Student: How does a small protein hold on to a bacterial acetyltransferase at a site made of strands and loops, where polar groups must trade water for new partners and nonpolar ones need cover?

The target sequence is: MRFGKFCSVAYGVKIGLNPHPINYVTTSPLFYMKRGGLVNEDLYDEYNEKVIIEHDVWIGANVLVKTGVRIGTGSIIAAGAVVTRDVPPYAIVGGVPSKIIKYRFERDVIDELLKSKWWEKDIQILKKHYRKITNPIEFLNSFNK

The starting minibinder is: MKKKYRIIIEVYGEDNDEVFEFEAESEEEAERKFDEYIKKAVEKNFPGFDVEEFLESLSHIFESEDNVMVLEIPGGFIILLLEEL

A model of the two together, with the target as the first chain:
């Protein structure tokens, strides 16, 4: 699993639980992994998918994240959500299973934030413009001049 | 290469933040030192919180370059800062 810059993660979050095949006759590793002691070969690749948490993600308390999910930059995961699918950038998701509730900003603002890659900028430069952090357009304009 | 790390522990309703600074030459060393400092600080400031379970859920925090993360726990929060100033 990997975290990008400026993420906030609350307690009780669990990320990347061991997968079980859902299309075999059984979901018991006794029958598809050598370590179970009943079979002589591994029939399932348990190392297959990792979770990627991009930048500026806020993950609420007691969130569960399925293996193989990518959580996009600037997204918010409401507390108690079970994330079973990729989360688009700047989306707010919640529920079990999680669904998109809304986006933080209009599409054109999201596109400009993504193009800017503001999270890659030197932290000292970001600190200079902290008073503009309450307005994404004003904040972005600080870097264009 | 040595990198500098800063851990800030804030307890809600208290005036004093605890600050720990350390250097590490690898991500493995940084992760070990982070776990050590966090366990001690959480045992002191947030008694009864299972910090080991929480940190286990967040394994490989230091796989990212130059990072700032906020870890939220009941009663406060922890800021991890990889600082290059």
């Amino acid at each position: 699993m990997r975290f990008g810059k400026f993420c906030s993660v609350a307690y009780g979050v669990k990320i990347g639980l061991n997968p079980h095949p859902i299309n075999y006759v059984t979901t018991s590793p006794l029958f598809y992994m050598k370590r179970g002691g009943l079979v002589n070969e591994d029939l399932y690749d348990e190392y297959n998918e990792k979770v990627i948490i991009e930048h500026d993600v806020w993950i609420g308390a007691n969130v569960l994240v399925k293996t193989g999910v990518r959580i996009g930059t600037g997204s918010i995961i409401a507390a108690g959500a079970v994330v079973t699918r990729d989360v688009p950038p700047y989306a707010i998701v919640g529920g079990v299973p999680s669904k998109i509730i809304k986006y933080r900003f209009e599409r054109d603002v999201i596109d400009e934030l993504l193009k800017s890659k503001w999270w890659e900028k030197d932290i000292q430069i970001l600190k200079k413009h902290y008073r503009k952090i309450t307005n994404p357009i004003e904040f972005l304009n600080s870097f264009n001049k | 290469m040595k990198k500098k790390y800063r851990i800030i522990i804030e307890v809600y309703g208290e005036d004093n933040d605890e600050v720990f600074e350390f250097e590490a030459e690898s991500e493995e060393e940084a992760e070990r030192k982070f776990d050590e400092y966090i366990k001690k600080a959480v045992e002191k400031n947030f008694p009864g919180f299972d910090v080991e379970e929480f940190l286990e859920s967040l394994s490989h925090i230091f796989e990212s370059e130059d990072n700032v993360m906020v870890l939220e726990i009941p009663g406060g929060f922890i800021i991890l800062l990889l600082e290059e100033l």

Tutor: It has to match both shape and chemistry, and the starting binder has no reliable predicted pose. Every structure and outcome here is a model's prediction, not an experimental finding.

Student: What do F54G and S59T do in the binder's second helix?

Tutor: Neither original residue has contacts we can trust. The pair is predicted to be deleterious, so the start remains the current lead. The mutant also lacks a reliable pose, leaving the reason unclear.

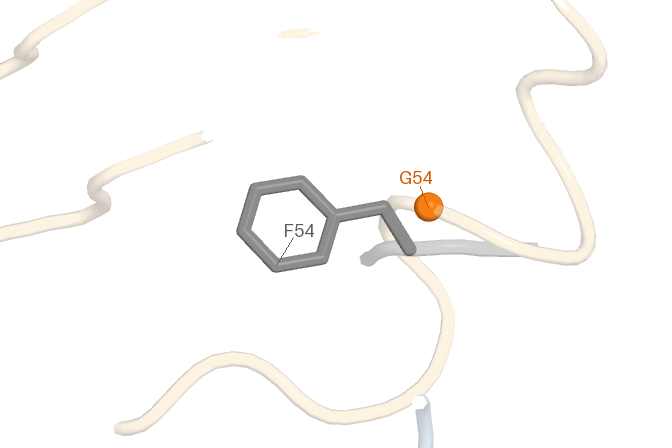
F54G is shown with the old side chain gray and the new orange; target residues, blue in close-ups, are too distant to appear. Here and below, any dashes link polar atoms that lie close in one sampled model; some don't hold up in repeat predictions, and the text doesn't count them.

Student: And E53Q with S57V, in that same unplaced helix?

Tutor: The modelled interface improves, making this the current lead. A pose emerges: V57 rests on target F3 and V9, while Q53 lies against Y11 and G12 and hydrogen-bonds to the G12 backbone. Nonpolar burial and polar pairing may both help.

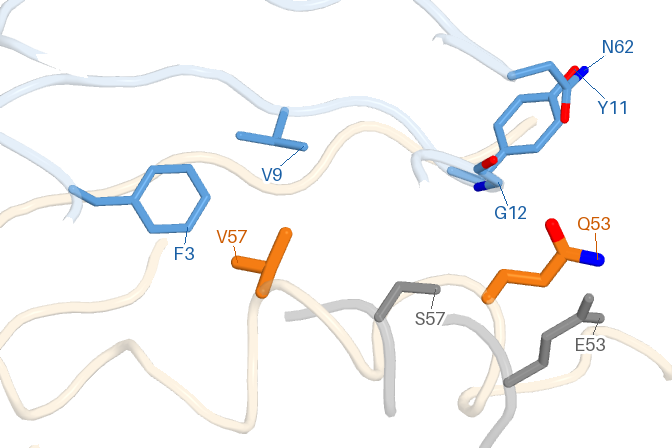
S57V and E53Q appear with target F3, V9, Y11 and G12.

Student: What about E63K and E72S?

Tutor: E63 grazes target M1 and R2. E72, in the binder's third strand, pairs with the backbone of target V9 and Y11, touches A10 and hydrogen-bonds to W58. The mutant is computed to be unfavorable and is dropped. S72 keeps the pairing but loses W58, K63 has no lasting contact, and binder N67 loses its bond to target G4. Any of these losses could matter.

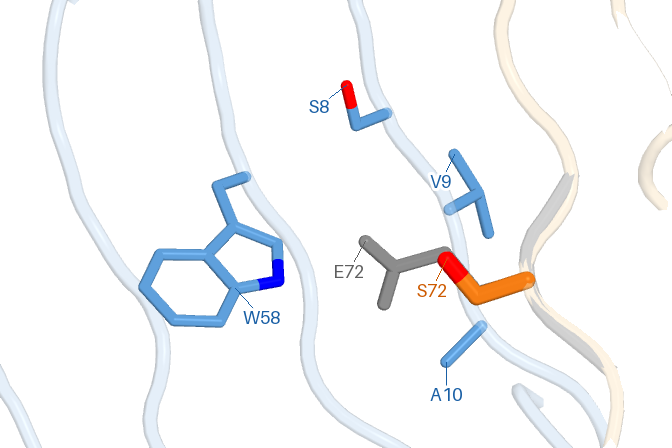
E72S is shown beside target S8, V9, A10 and W58.

Student: How do the loop replacements E65W and P74I fare?

Tutor: E65 has no stable contact, while P74 rests on target Y11. They are predicted to be deleterious and are discarded. No dependable pose remains; perhaps proline shapes its loop, though the bulky tryptophan could also be responsible.

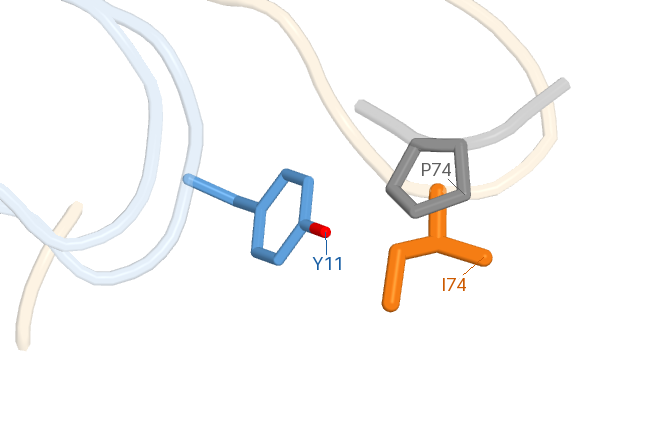
P74I is drawn with target Y11.

Student: What follows from D66E, V70T and E83K?

Tutor: D66 brushes target K5, V70 pairs with the backbone of C7 and V9 and touches S8, and E83 has no steady partner. The combination is computed to be favorable and becomes the current lead. E66 grazes K5 and I123, T70 keeps valine's contacts, and binder S64 loses a bond to target F3. Threonine may suit the polar S8, but the contacts don't explain the gain.

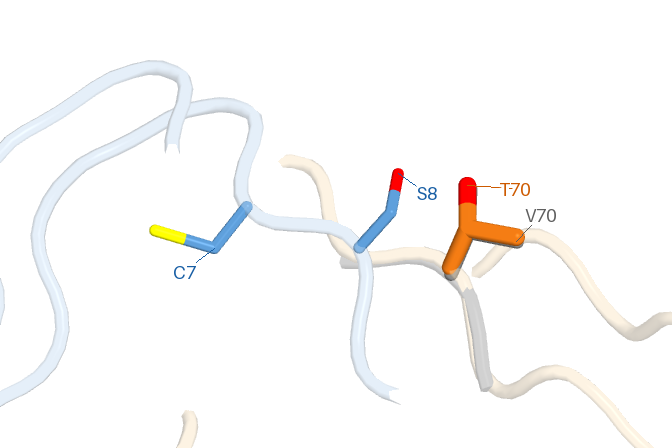
V70T appears beside target C7 and S8.

Student: And F49Y with E63R?

Tutor: Binder F49 leans from a loop onto target Y11, and E63 now lies against R2. The modelled interface deteriorates sharply, so neither is kept. Y49 loses Y11, while R63 bonds to the target's F3 backbone instead. Lost aromatic packing or positive charge near R2 could be the cost.

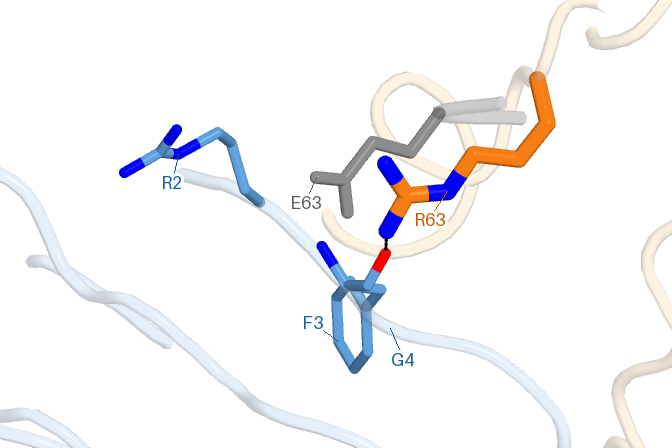
E63R is shown with target R2, F3 and G4.

Student: What about K2R and H60S?

Tutor: Binder K2 has no lasting contact; H60, in the second helix, touches target M1 and F3 and bonds to the M1 backbone. This mutant is predicted to be beneficial and takes over as the current lead. S60 touches F3 and bonds to its backbone, perhaps because a small hydroxyl fits closer. Elsewhere, binder E56 moves from target K14 to M1, and binder Q53 and N67 each lose a hydrogen bond, so the cause is uncertain.

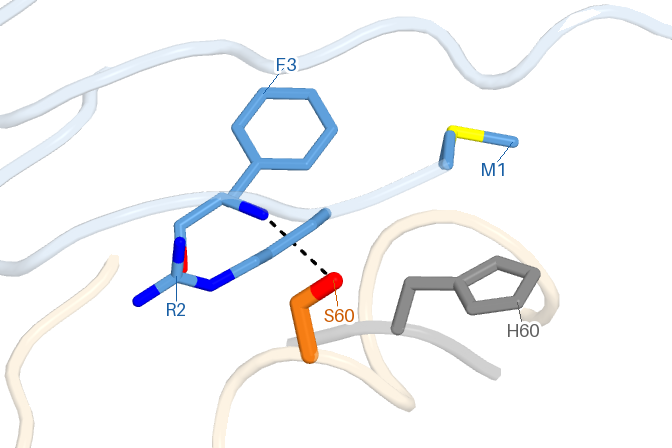
H60S is drawn with target M1, R2 and F3.

Student: How about E66L and E72Q?

Tutor: E66 touches target I123, near the like-charged D122; E72 has its strand pairing and W58 bond. The result is computed to be strongly unfavorable and is set aside. Q72 preserves those contacts, but L66 shifts to target F3, binder S60 loses its bond to F3, and E63 leaves R2. That rearrangement may outweigh any relief from repulsion.

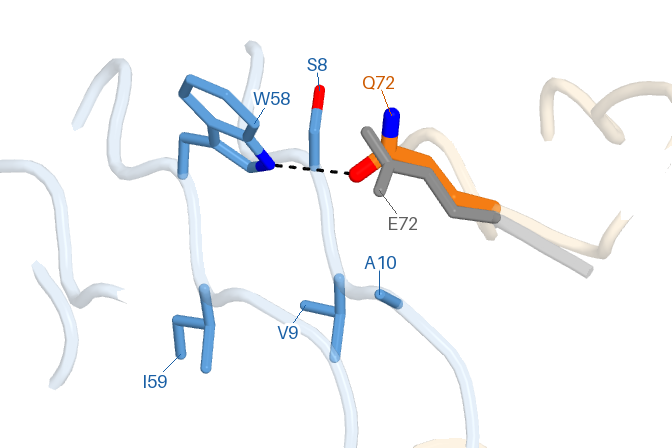
E72Q appears with target S8, V9, A10, W58 and I59.

Student: What do K4R, L81H and E84K do?

Tutor: Of these strand residues, only L81 contacts the target, at I123. The modelled interface improves, and all three enter the current lead. H81 only skims I123 and the others still lack steady partners, so the contacts offer no explanation.

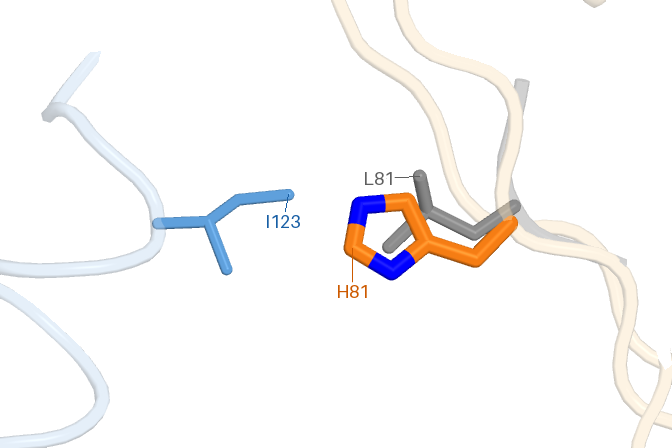
L81H is shown beside target I123.

Student: And Y37L, N45F and E56P?

Tutor: Y37 and N45, in the first helix, make no stable target contact; E56 touches target M1. The set is predicted to be deleterious and is rejected. P56 still reaches M1, but proline may strain the second helix, or the other replacements may disturb the fold.

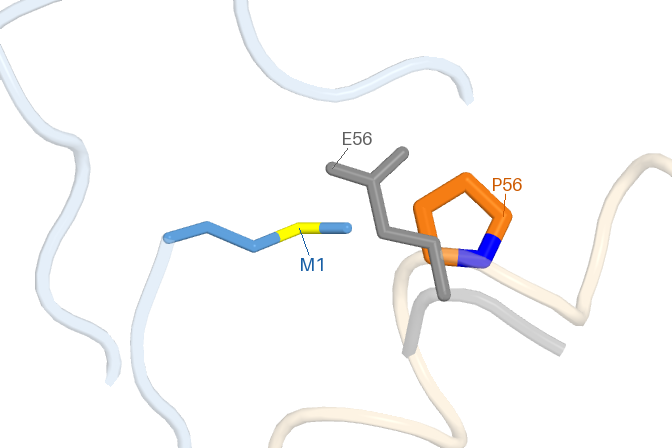
E56P is drawn with target M1.

Student: What happens with F54L, E66Y and E72R?

Tutor: F54 covers target A10 and Y11, E66 meets I123, and E72 bonds to W58. The modelled interface deteriorates greatly, and the current lead stands. Y66 keeps I123, but L54 loses A10, R72 loses W58, and binder S60 loses its F3 bond. Reduced packing and lost hydrogen bonds plausibly share the blame.

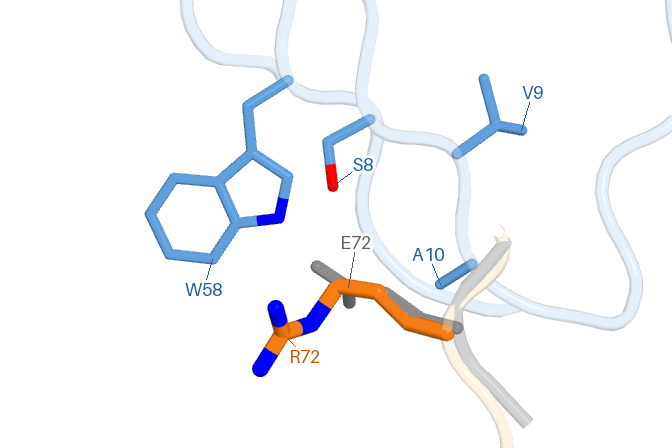
E72R appears beside target S8, V9, A10 and W58.

Student: Suppose E66L comes with H81M, where the old residues respectively touch and graze target I123?

Tutor: That is computed to be unfavorable and isn't retained. Both contacts persist and the like-charge pairing with D122 disappears, so the loss is unexplained. Removing that charge again brings no net benefit.

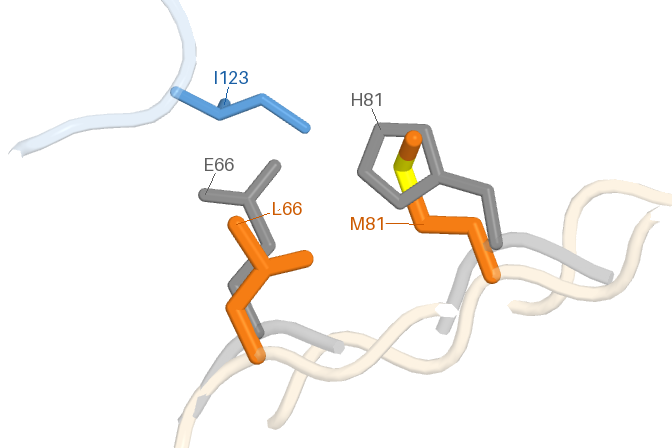
E66L and H81M are shown with target I123.

Student: What of S64N, E66D and T70V?

Tutor: S64 brushes target K5, E66 rests on I123, and T70 pairs with the target strand beside S8. The mutant is predicted to be strongly deleterious and is dropped. N64 lies against K5, D66 only grazes K5 and I123, and V70 keeps the pairing. Two earlier replacements are reversed here, suggesting that glutamate's reach or threonine's hydroxyl matters, though N64 confounds this.

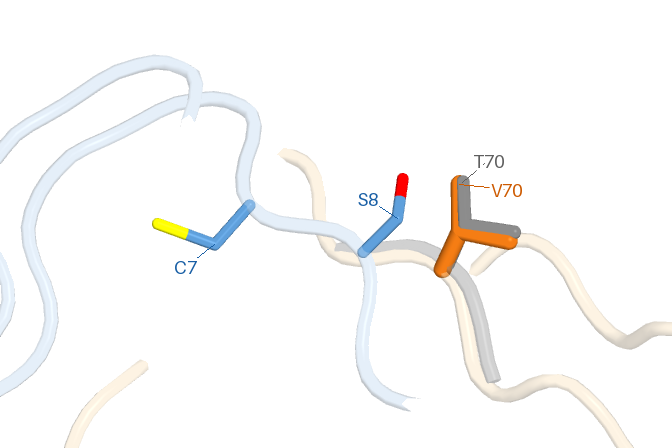
T70V is drawn beside target C7 and S8.

Student: And V57E with M69I?

Tutor: V57 nestles among target M1, F3 and V9, and M69 also touches F3. The modelled interface deteriorates, leaving the current lead unchanged. E57 turns to target K14 and the I15 backbone, I69 adds C7, and binder Q53 loses contacts with Y11 and G12. A charge probably suits the nonpolar patch poorly, shifting the helix.

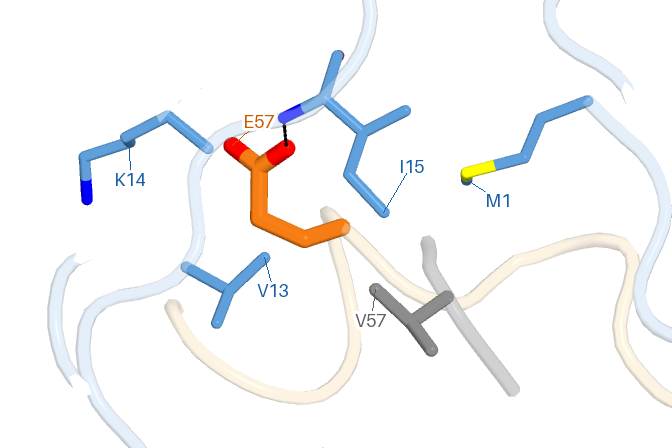
V57E appears with target M1, V13, K14 and I15.

Student: What about V19I and E25D, where neither original steadily touches the target?

Tutor: They are predicted to be neutral and aren't carried forward. Neither gains a contact, as seems reasonable for conservative changes outside the interface.

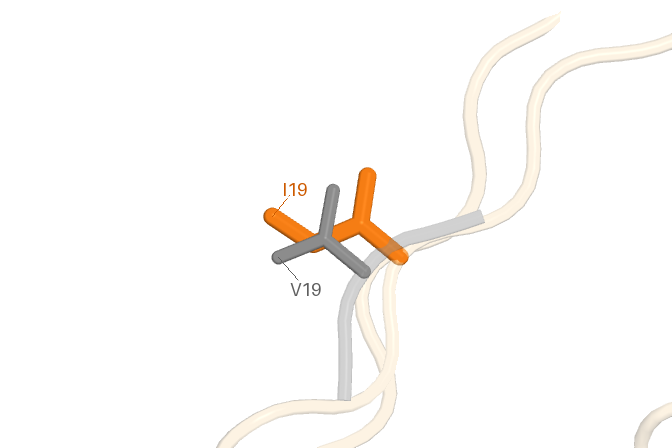
V19I is shown with no target residue near enough to draw.

Student: How do M69Y and T70Q fare, replacing residues against target F3 and the C7 to V9 stretch?

Tutor: They are computed to be highly unfavorable and are discarded. Y69 trades packing on F3 for contact with C7 and bonds to the F3 and G4 backbone, while Q70 keeps the pairing. The new bonds may not repay the lost nonpolar contact, and glutamine favors strands less than threonine does.

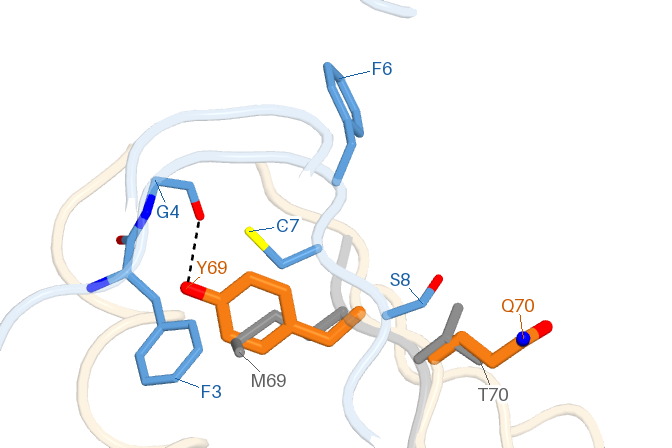
T70Q and M69Y are drawn with target F3, G4, F6, C7 and S8.

Student: And E56V, E66Q and L71D?

Tutor: E56 touches target M1, E66 meets I123, and L71 skims V9. The mutant is predicted to be severely deleterious and is rejected. It has no trustworthy pose. Aspartate may destabilize the pairing strand, but its effect isn't isolated.

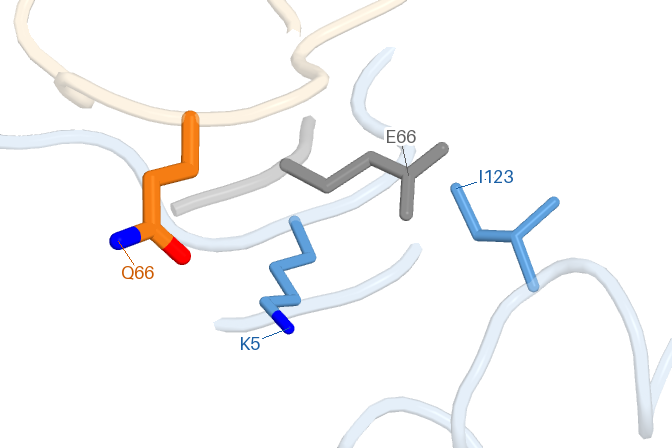
E66Q is shown with target K5 and I123.

Student: Which design comes out best?

Tutor: The one carrying K2R, K4R, E53Q, S57V, H60S, D66E, V70T, L81H, E83K and E84K. It is computed to be far more favorable than the start, with a confidently predicted interface.

Its sequence is: MRKRYRIIIEVYGEDNDEVFEFEAESEEEAERKFDEYIKKAVEKNFPGFDVEQFLEVLSSIFESEENVMTLEIPGGFIILHLKKL

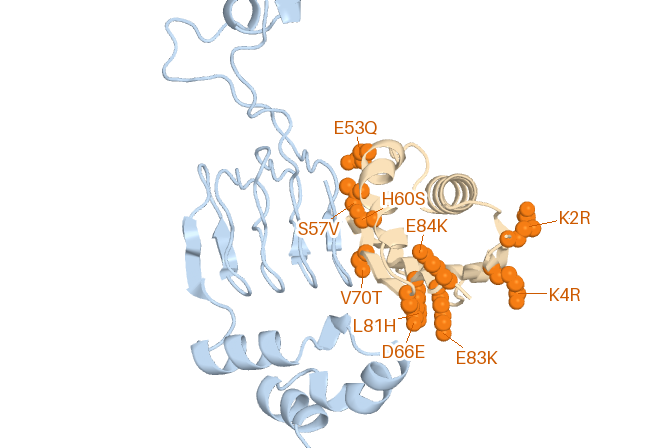
The whole complex shows the target in pale blue and the binder in pale orange, with side chains changed from the start as orange spheres.

Student: So what does this target want from a binder?

Tutor: The predictions favor a strand that pairs with the target's backbone, beside a helix covering its nonpolar patch. In the strand, binder V68, T70 and E72 pair along target F6 to Y11, with threonine beside S8 and a side chain at 72 able to hydrogen-bond to W58. Nonpolar V57 and M69 cover target F3, while binder F49, F54 and P74 gather around Y11. Polar Q53 and small S60 bond to the target backbone, E63 forms a salt bridge with target R2, and E66 reaches I123 despite nearby D122.

They disfavor mutants that put charge at binder 57 or 71, positive charge at 63 or 72, or proline at 56, or that give up E66 or T70. Since the replacements always come in groups, each single-position preference remains an inference.